Researcher: The target is an SMI1/KNR4 family protein from Alphaproteobacteria.

Target sequence: MEATGDWSSIEDAMGVAFPDDFKRFIGIYGSGVIGEFLTILNPFSTRPELNLPKQSRRQLDVLLALQDTFGEQIPFKLHPIKGGLLPVGITDNGDVIHWLTSGGAADWTIVVNEARSPDYEHFACCLTQFIEGVIERSIRCRAFPLSIFQALPAFRSL

Starting minibinder: MPSAAEQAKEMLRRGELSQSLQRFVYRFQYKIEHNPDLSEAEQEAAYEGLLRLIAEMRAKYGA

This is the structural model for those sequences.
């Protein structure tokens, strides 16, 4: 479950203040998978692949490796650079959901990068609005298969 | 003996890669296989490099 922890320590370590909607989401759900597809990273998870600081660093290092290996253009700055992308979710297909950390935590929005290409899609909403939107099908994310969330998705605790 | 390309593709099919490495390999495959300037031998050499990068990243991150 891992729904509680020391937010101040995590925020100090990462140099950010996290949005209140994210803190509420983690406090209610802890670590888990939505619709057997979308995992929201948890700063308090003891599993490195689900732990936000550890997995977010791995994903940013993948983007840097793609840039270094192929000259792939990354149209965003990357955390810890101010205003950079900060991974917060992953999918079973290898897509990564990021905050775009522009402004204060209440101003952060969502950028999704699909696994198989350097396609980035921006959503002018907070994380929990994005999650609700893809579940309710009021937001269409190009990286997500059309069949995902066709029924009300279950949340499965990890 | 399977080629480096066959080995990399098999790793994906068997689910042997972490999510982050899976993402990296998918992007690598796309770029190499859609490059019309690469011969088959050059593609295989690129896949040999990929297998080395996978090993290095697994050592760094434990997966």
């Amino acid at each position: 479950m891992e729904a509680t922890g020391d937010w101040s320590s995590i925020e100090d370590a990462m140099g950010v203040a996290f949005p209140d909607d994210f803190k509420r989401f983690i406090g209610i759900y802890g670590s888990g998978v939505i619709g057997e597809f979308l995992t929201i990273l948890n700063p308090f998870s003891t599993r490195p692949e689900l732990n936000l600081p550890k997995q977010s660093r791995r994903q940013l290092d993948v983007l840097l490796a793609l840039q270094d290996t192929f000259g792939e253009q990354i149209p965003f700055k990357l955390h810890p650079i101010k205003g950079g992308l900060l991974p917060v979710g992953i999918t079973d297909n290898g897509d990564v959901i990021h905050w775009l950390t522009s402004g204060g935590a209440a101003d952060w929005t969502i950028v999704v990068n699909e696994a198989r290409s350097p396609d980035y899609e921006h959503f002018a909403c907070c994380l929990t609005q994005f999650i609700e939107g893809v579940i309710e099908r009021s937001i269409r994310c190009r990286a997500f298969p059309l069949s995902i969330f066709q029924a009300l998705p279950a949340f499965r605790s990890l | 003996m399977p080629s480096a390309a066959e080995q990399a593709k098999e790793m994906l099919r068997r689910g042997e890669l972490s999510q982050s490495l899976q993402r990296f390999v998918y992007r690598f495959q796309y770029k190499i296989e859609h490059n019309p300037d690469l011969s088959e031998a050059e593609q295989e050499a690129a896949y040999e490099g990929l297998l080395r990068l996978i090993a290095e990243m697994r050592a760094k991150y434990g997966a």

Modeller: Nothing here comes from an assay; all structures and effects on binding are computed predictions.

Researcher: Does the binder mutation Q19->L raise, lower or preserve binding?

Modeller: It lowers predicted binding, so the start remains the working design. Q19, on the binder's second helix, hydrogen-bonds to target Q59 and the backbone of T91 and D95, and rests against I90 and G94. Leucine's side chain cannot make those bonds, a likely cause, though the variant has no reliable pose to inspect.

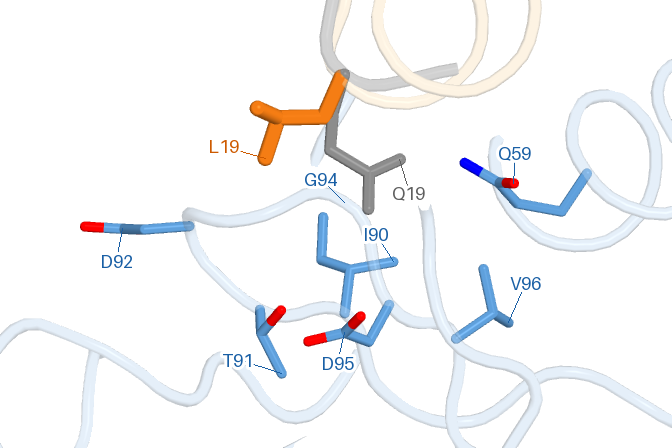
Q19->L near target Q59, I90 and D95, with the old side chain gray, the new one orange and target residues blue. The close-ups each come from a single predicted structure, whose polar contacts are dashed; the text goes by what most predictions agree on, which may be fewer bonds.

Researcher: Would M57->F/A63->N be preferred over the working design?

Modeller: Yes, it is predicted to bind better and becomes the working design. On the binder's third helix, M57 only grazes target V62, whereas phenylalanine's broad ring lies against D61, V62 and A65. At the binder's tail, asparagine turns a faint contact with target R58 into a hydrogen bond. Elsewhere, binder Y26 and Y30 gain packing, while Q22 loses a hydrogen bond and K31 a salt bridge. Neither mutation can be credited separately.

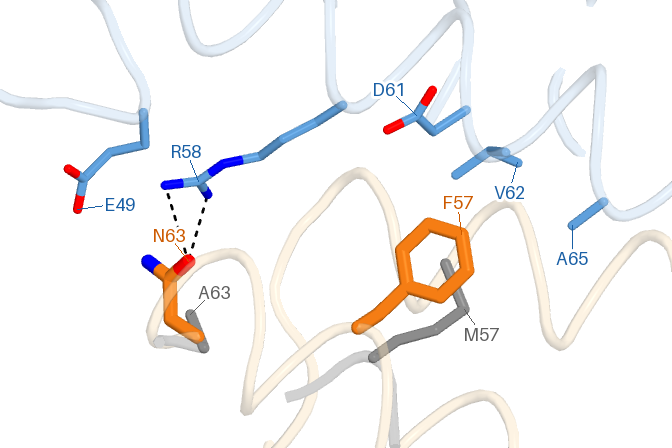
M57->F/A63->N with target R58, D61, V62 and A65.

Researcher: Is Q19->A likely to hurt the interaction?

Modeller: Yes, it is predicted to hurt, so glutamine stays. The variant cannot be placed with confidence, but a methyl group presumably offers too little reach and polarity to replace glutamine's bonds to target Q59 and the nearby backbone.

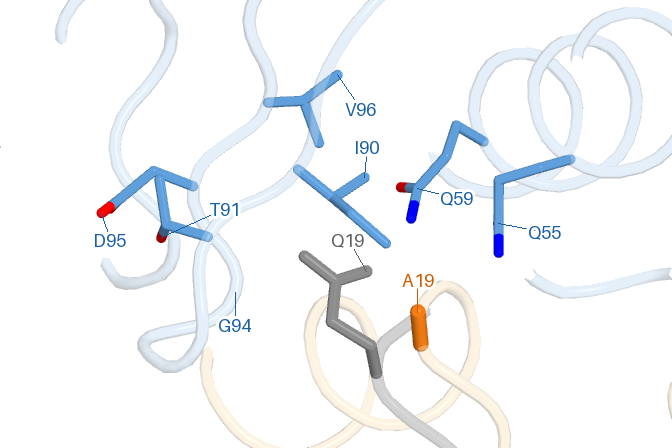
Q19->A with target Q59, T91, G94 and D95.

Researcher: True or false: R27->H/K31->E binds less tightly than the working design.

Modeller: True, predicted binding is far weaker, and the pair is dropped. On the second helix, binder R27 forms a salt bridge with target E72 and hydrogen bonds with N113 and the backbone of E114 and S117. Binder K31 leans on target F70. No dependable pose emerges for the variant. Histidine may fall short of arginine's partners, and glutamate may repel target E72, but their effects cannot be separated.

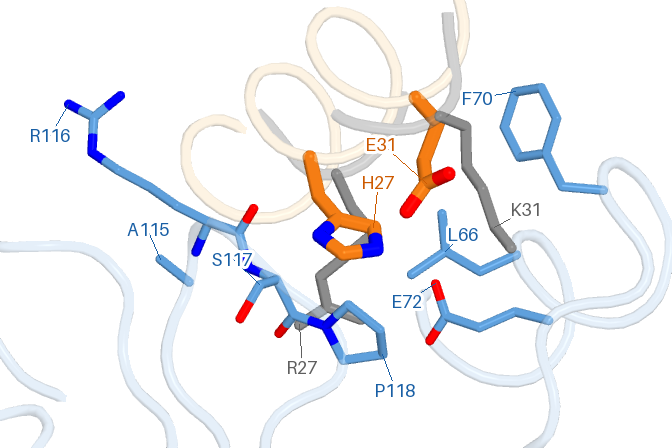
R27->H/K31->E laid onto the earlier design's pose, with target L66, F70, E72 and S117.

Researcher: Which direction does binding move with Y61->N?

Modeller: Downward in the prediction, so tyrosine stays. From the third helix, binder Y61 packs against target R58 and D61 and hydrogen-bonds to the latter. The smaller asparagine merely brushes R58. Binder Q22 and R23 pick up contacts, apparently too little to make up for the ring.

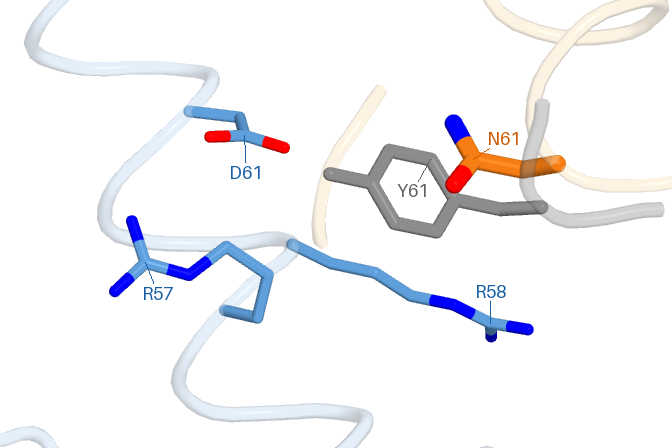
Y61->N with target R57, R58 and D61.

Researcher: If K60->H were made, would binding suffer?

Modeller: No, it is expected to hold about steady. Binder K60, on the third helix, forms a salt bridge with target D61, while histidine finds no lasting contact. That bridge therefore seems to contribute little. With no gain, the working design keeps lysine.

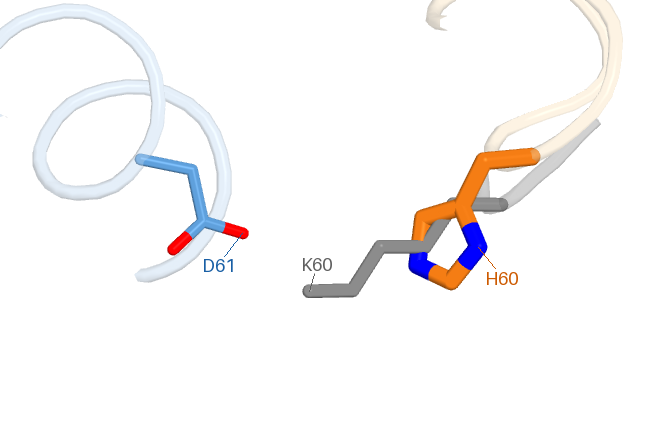
K60->H with target D61.

Researcher: Does R27->N/Y61->D raise, lower or preserve binding?

Modeller: It lowers predicted binding sharply and is set aside. Both the binder's long arginine and its tyrosine ring are gone, and the new aspartate could repel target D61. Without a trustworthy pose that remains inference, and this pair alone cannot apportion the loss.

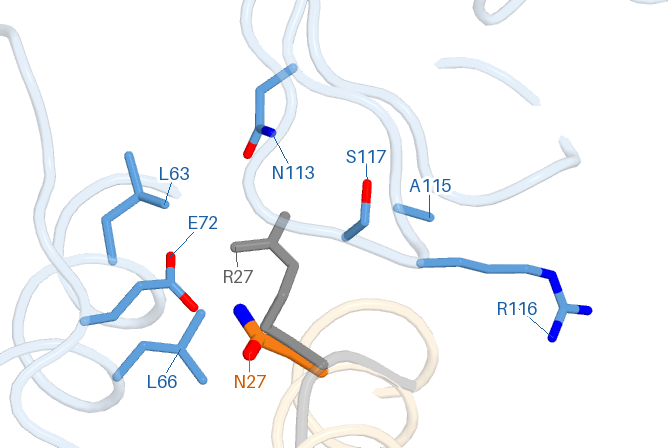
R27->N from the double mutant, laid onto the earlier design's pose, with target L66, E72 and N113.

Researcher: Would R27->N alone be preferred over the working design?

Modeller: No, the working design is predicted to bind far better, so this mutation suffices for a large loss even with binder Y61 intact. The variant's placement is uncertain. Short, neutral asparagine probably cannot reproduce arginine's pairing with target E72 or its packing along L66, S117 and P118.

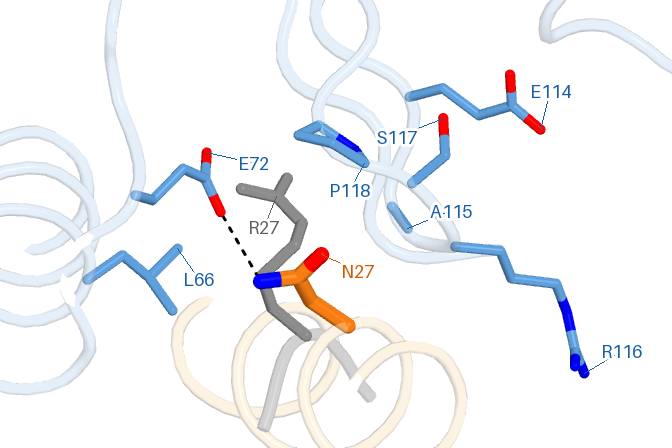
R27->N with target L66, E72, S117 and P118.

Researcher: Is R27->P likely to hurt the interaction?

Modeller: Yes, the predicted loss is large, again with no convincing pose, and R27 stays. Proline may distort the binder's helix, but asparagine also fares badly, so losing arginine's charge and hydrogen bonds is the simpler shared explanation.

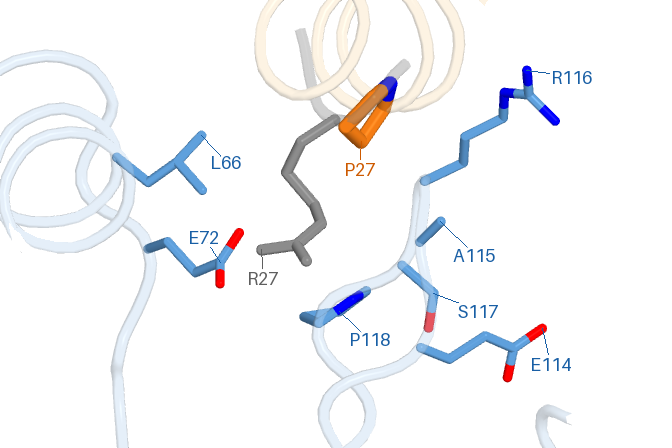
R27->P with target E72, E114 and S117.

Researcher: True or false: A46->V binds less tightly than the working design.

Modeller: False; it is predicted to bind far more tightly and is carried forward. Alanine at this third-helix position has no stable contact with the target, whereas valine reaches target F70. Its branched, nonpolar side chain plausibly helps shield that ring from water.

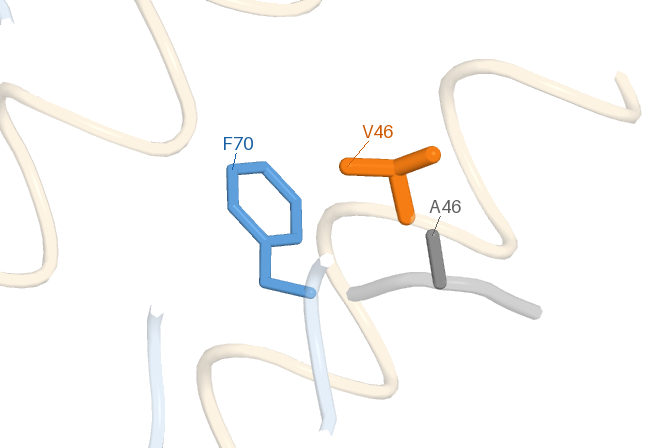
A46->V with target F70.

Researcher: Which direction does binding move with F28->A?

Modeller: Upward, as modelled, and the mutation joins the working design. Both side chains touch target F70 from the second helix. With alanine, binder R27 also meets F70, binder R23 packs against target A115, and binder S20 hydrogen-bonds to target Q59. Removing the bulky ring may let the helix settle more snugly.

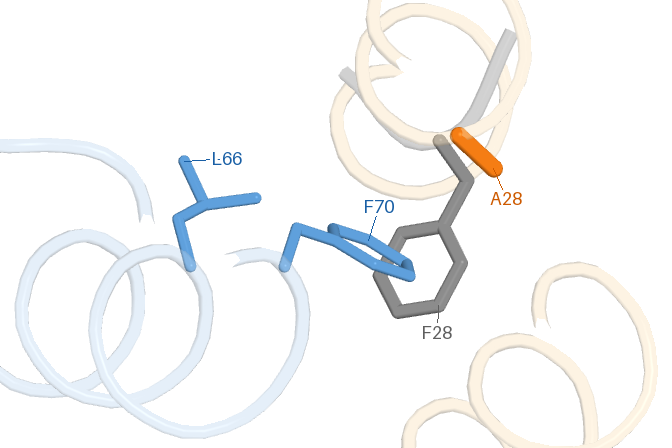
F28->A with target L66 and F70.

Researcher: If Y26->D were made, would binding suffer?

Modeller: Yes, predicted binding suffers greatly, so tyrosine stays. Binder Y26, on the second helix, lies against target A115 and R116. Aspartate still touches R116 and adds a salt bridge to it, but loses A115, while other contacts rearrange. Aromatic coverage of this loop appears to be worth more than a charge pair.

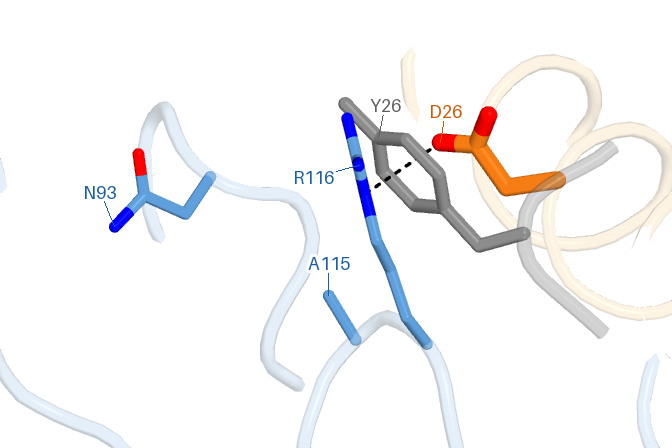
Y26->D with target N93, A115 and R116.

Researcher: Does V46->M raise, lower or preserve binding?

Modeller: It roughly preserves predicted binding, and valine is retained. Methionine meets target F70 as valine does, with some contacts gained and others lost elsewhere. Extra length seems to add little once that ring is reached.

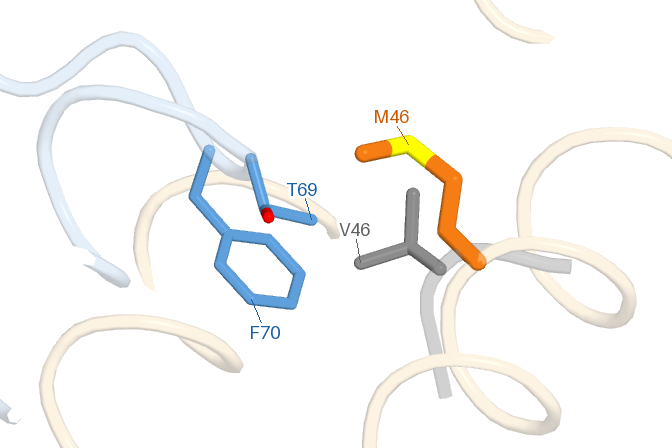
V46->M with target T69 and F70, the old binder laid onto the new pose.

Researcher: Would L50->A be preferred over the working design?

Modeller: Yes, it is predicted to bind better and becomes the working design. Leucine and alanine at this third-helix position both only skim target F70, and binder S20 and R23 lose some contacts. The contacts do not explain this gain.

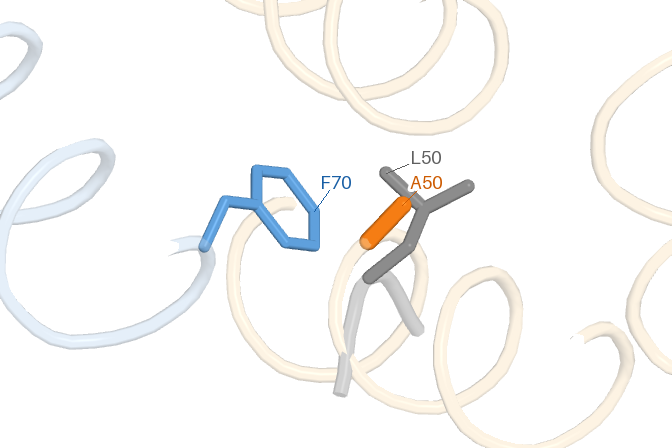
L50->A with target F70.

Researcher: Is Q19->K likely to hurt the interaction?

Modeller: No, predicted binding stays about the same, and glutamine is kept. Lysine gives up glutamine's hydrogen bonds but still touches target G94 and forms a salt bridge with D92, while binder S20 bonds to target Q59. Set beside leucine and alanine in earlier designs, this suggests the position needs a polar interaction, with some freedom of partner.

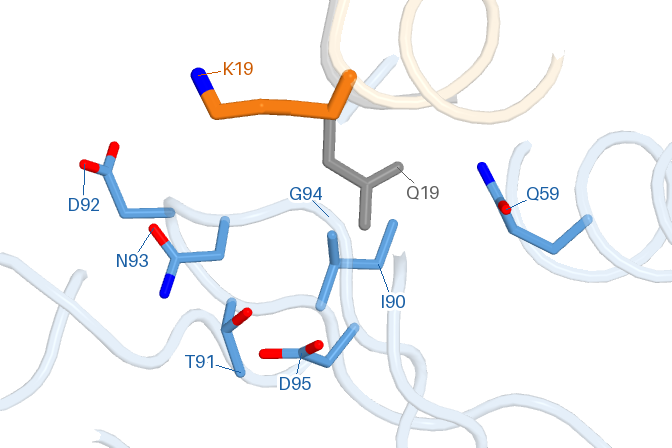
Q19->K with target Q59, D92 and G94.

Researcher: True or false: V46->L binds less tightly than the working design.

Modeller: False; modelled binding is roughly equal, so valine stays. Leucine also rests against target F70, consistent with a site that accepts several nonpolar side chains larger than alanine.

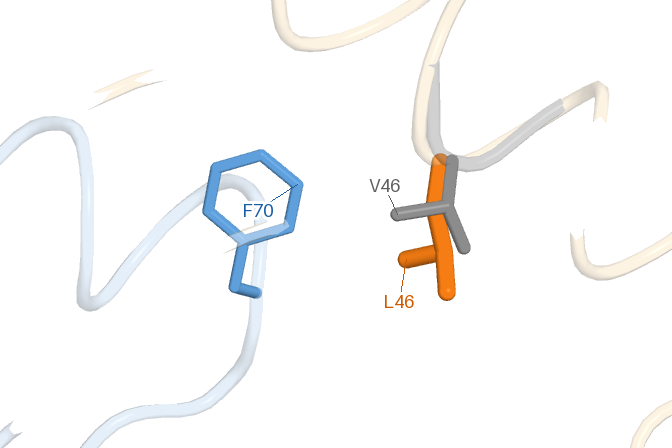
V46->L with target F70.

Researcher: Which design is best overall?

Modeller: The one carrying F28->A/A46->V/L50->A/M57->F/A63->N. It is predicted to bind far better than the start, with a confidently modelled interface.

Final sequence: MPSAAEQAKEMLRRGELSQSLQRFVYRAQYKIEHNPDLSEAEQEAVYEGALRLIAEFRAKYGN

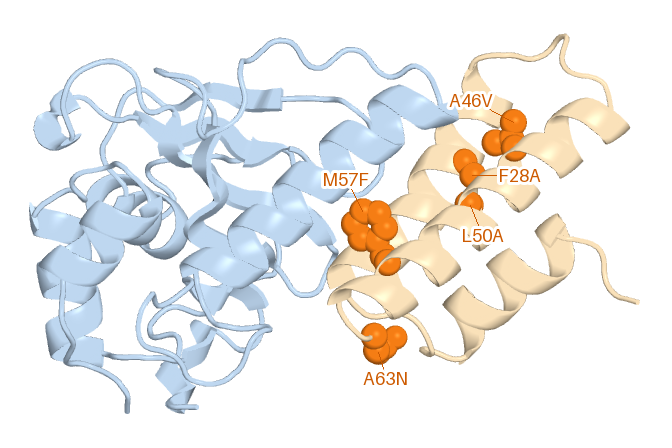
The final complex, with the target pale blue, the binder pale orange and side chains that differ from the start as orange spheres.

Researcher: What does this target want from a binder?

Modeller: On the binder's second helix, the predictions favor arginine at 27 to engage target E72, N113 and the adjoining loop, tyrosine at 26 to cover target A115 and R116, and a long polar residue, glutamine or lysine, at 19. Binder R23 and F24 also sit in the interface, though no mutation tests them.

Around target F70, they favor valine, leucine or methionine at binder position 46, with small alanines at 28 and 50. Along the target helix bearing R58 and D61, they favor binder Y61 and, as a pair, F57 and N63, while the salt bridge from binder K60 looks dispensable.

The predictions argue against replacing binder R27, putting leucine or alanine at 19, or trading the tyrosines at 26 and 61 for short polar side chains, even where that adds a salt bridge.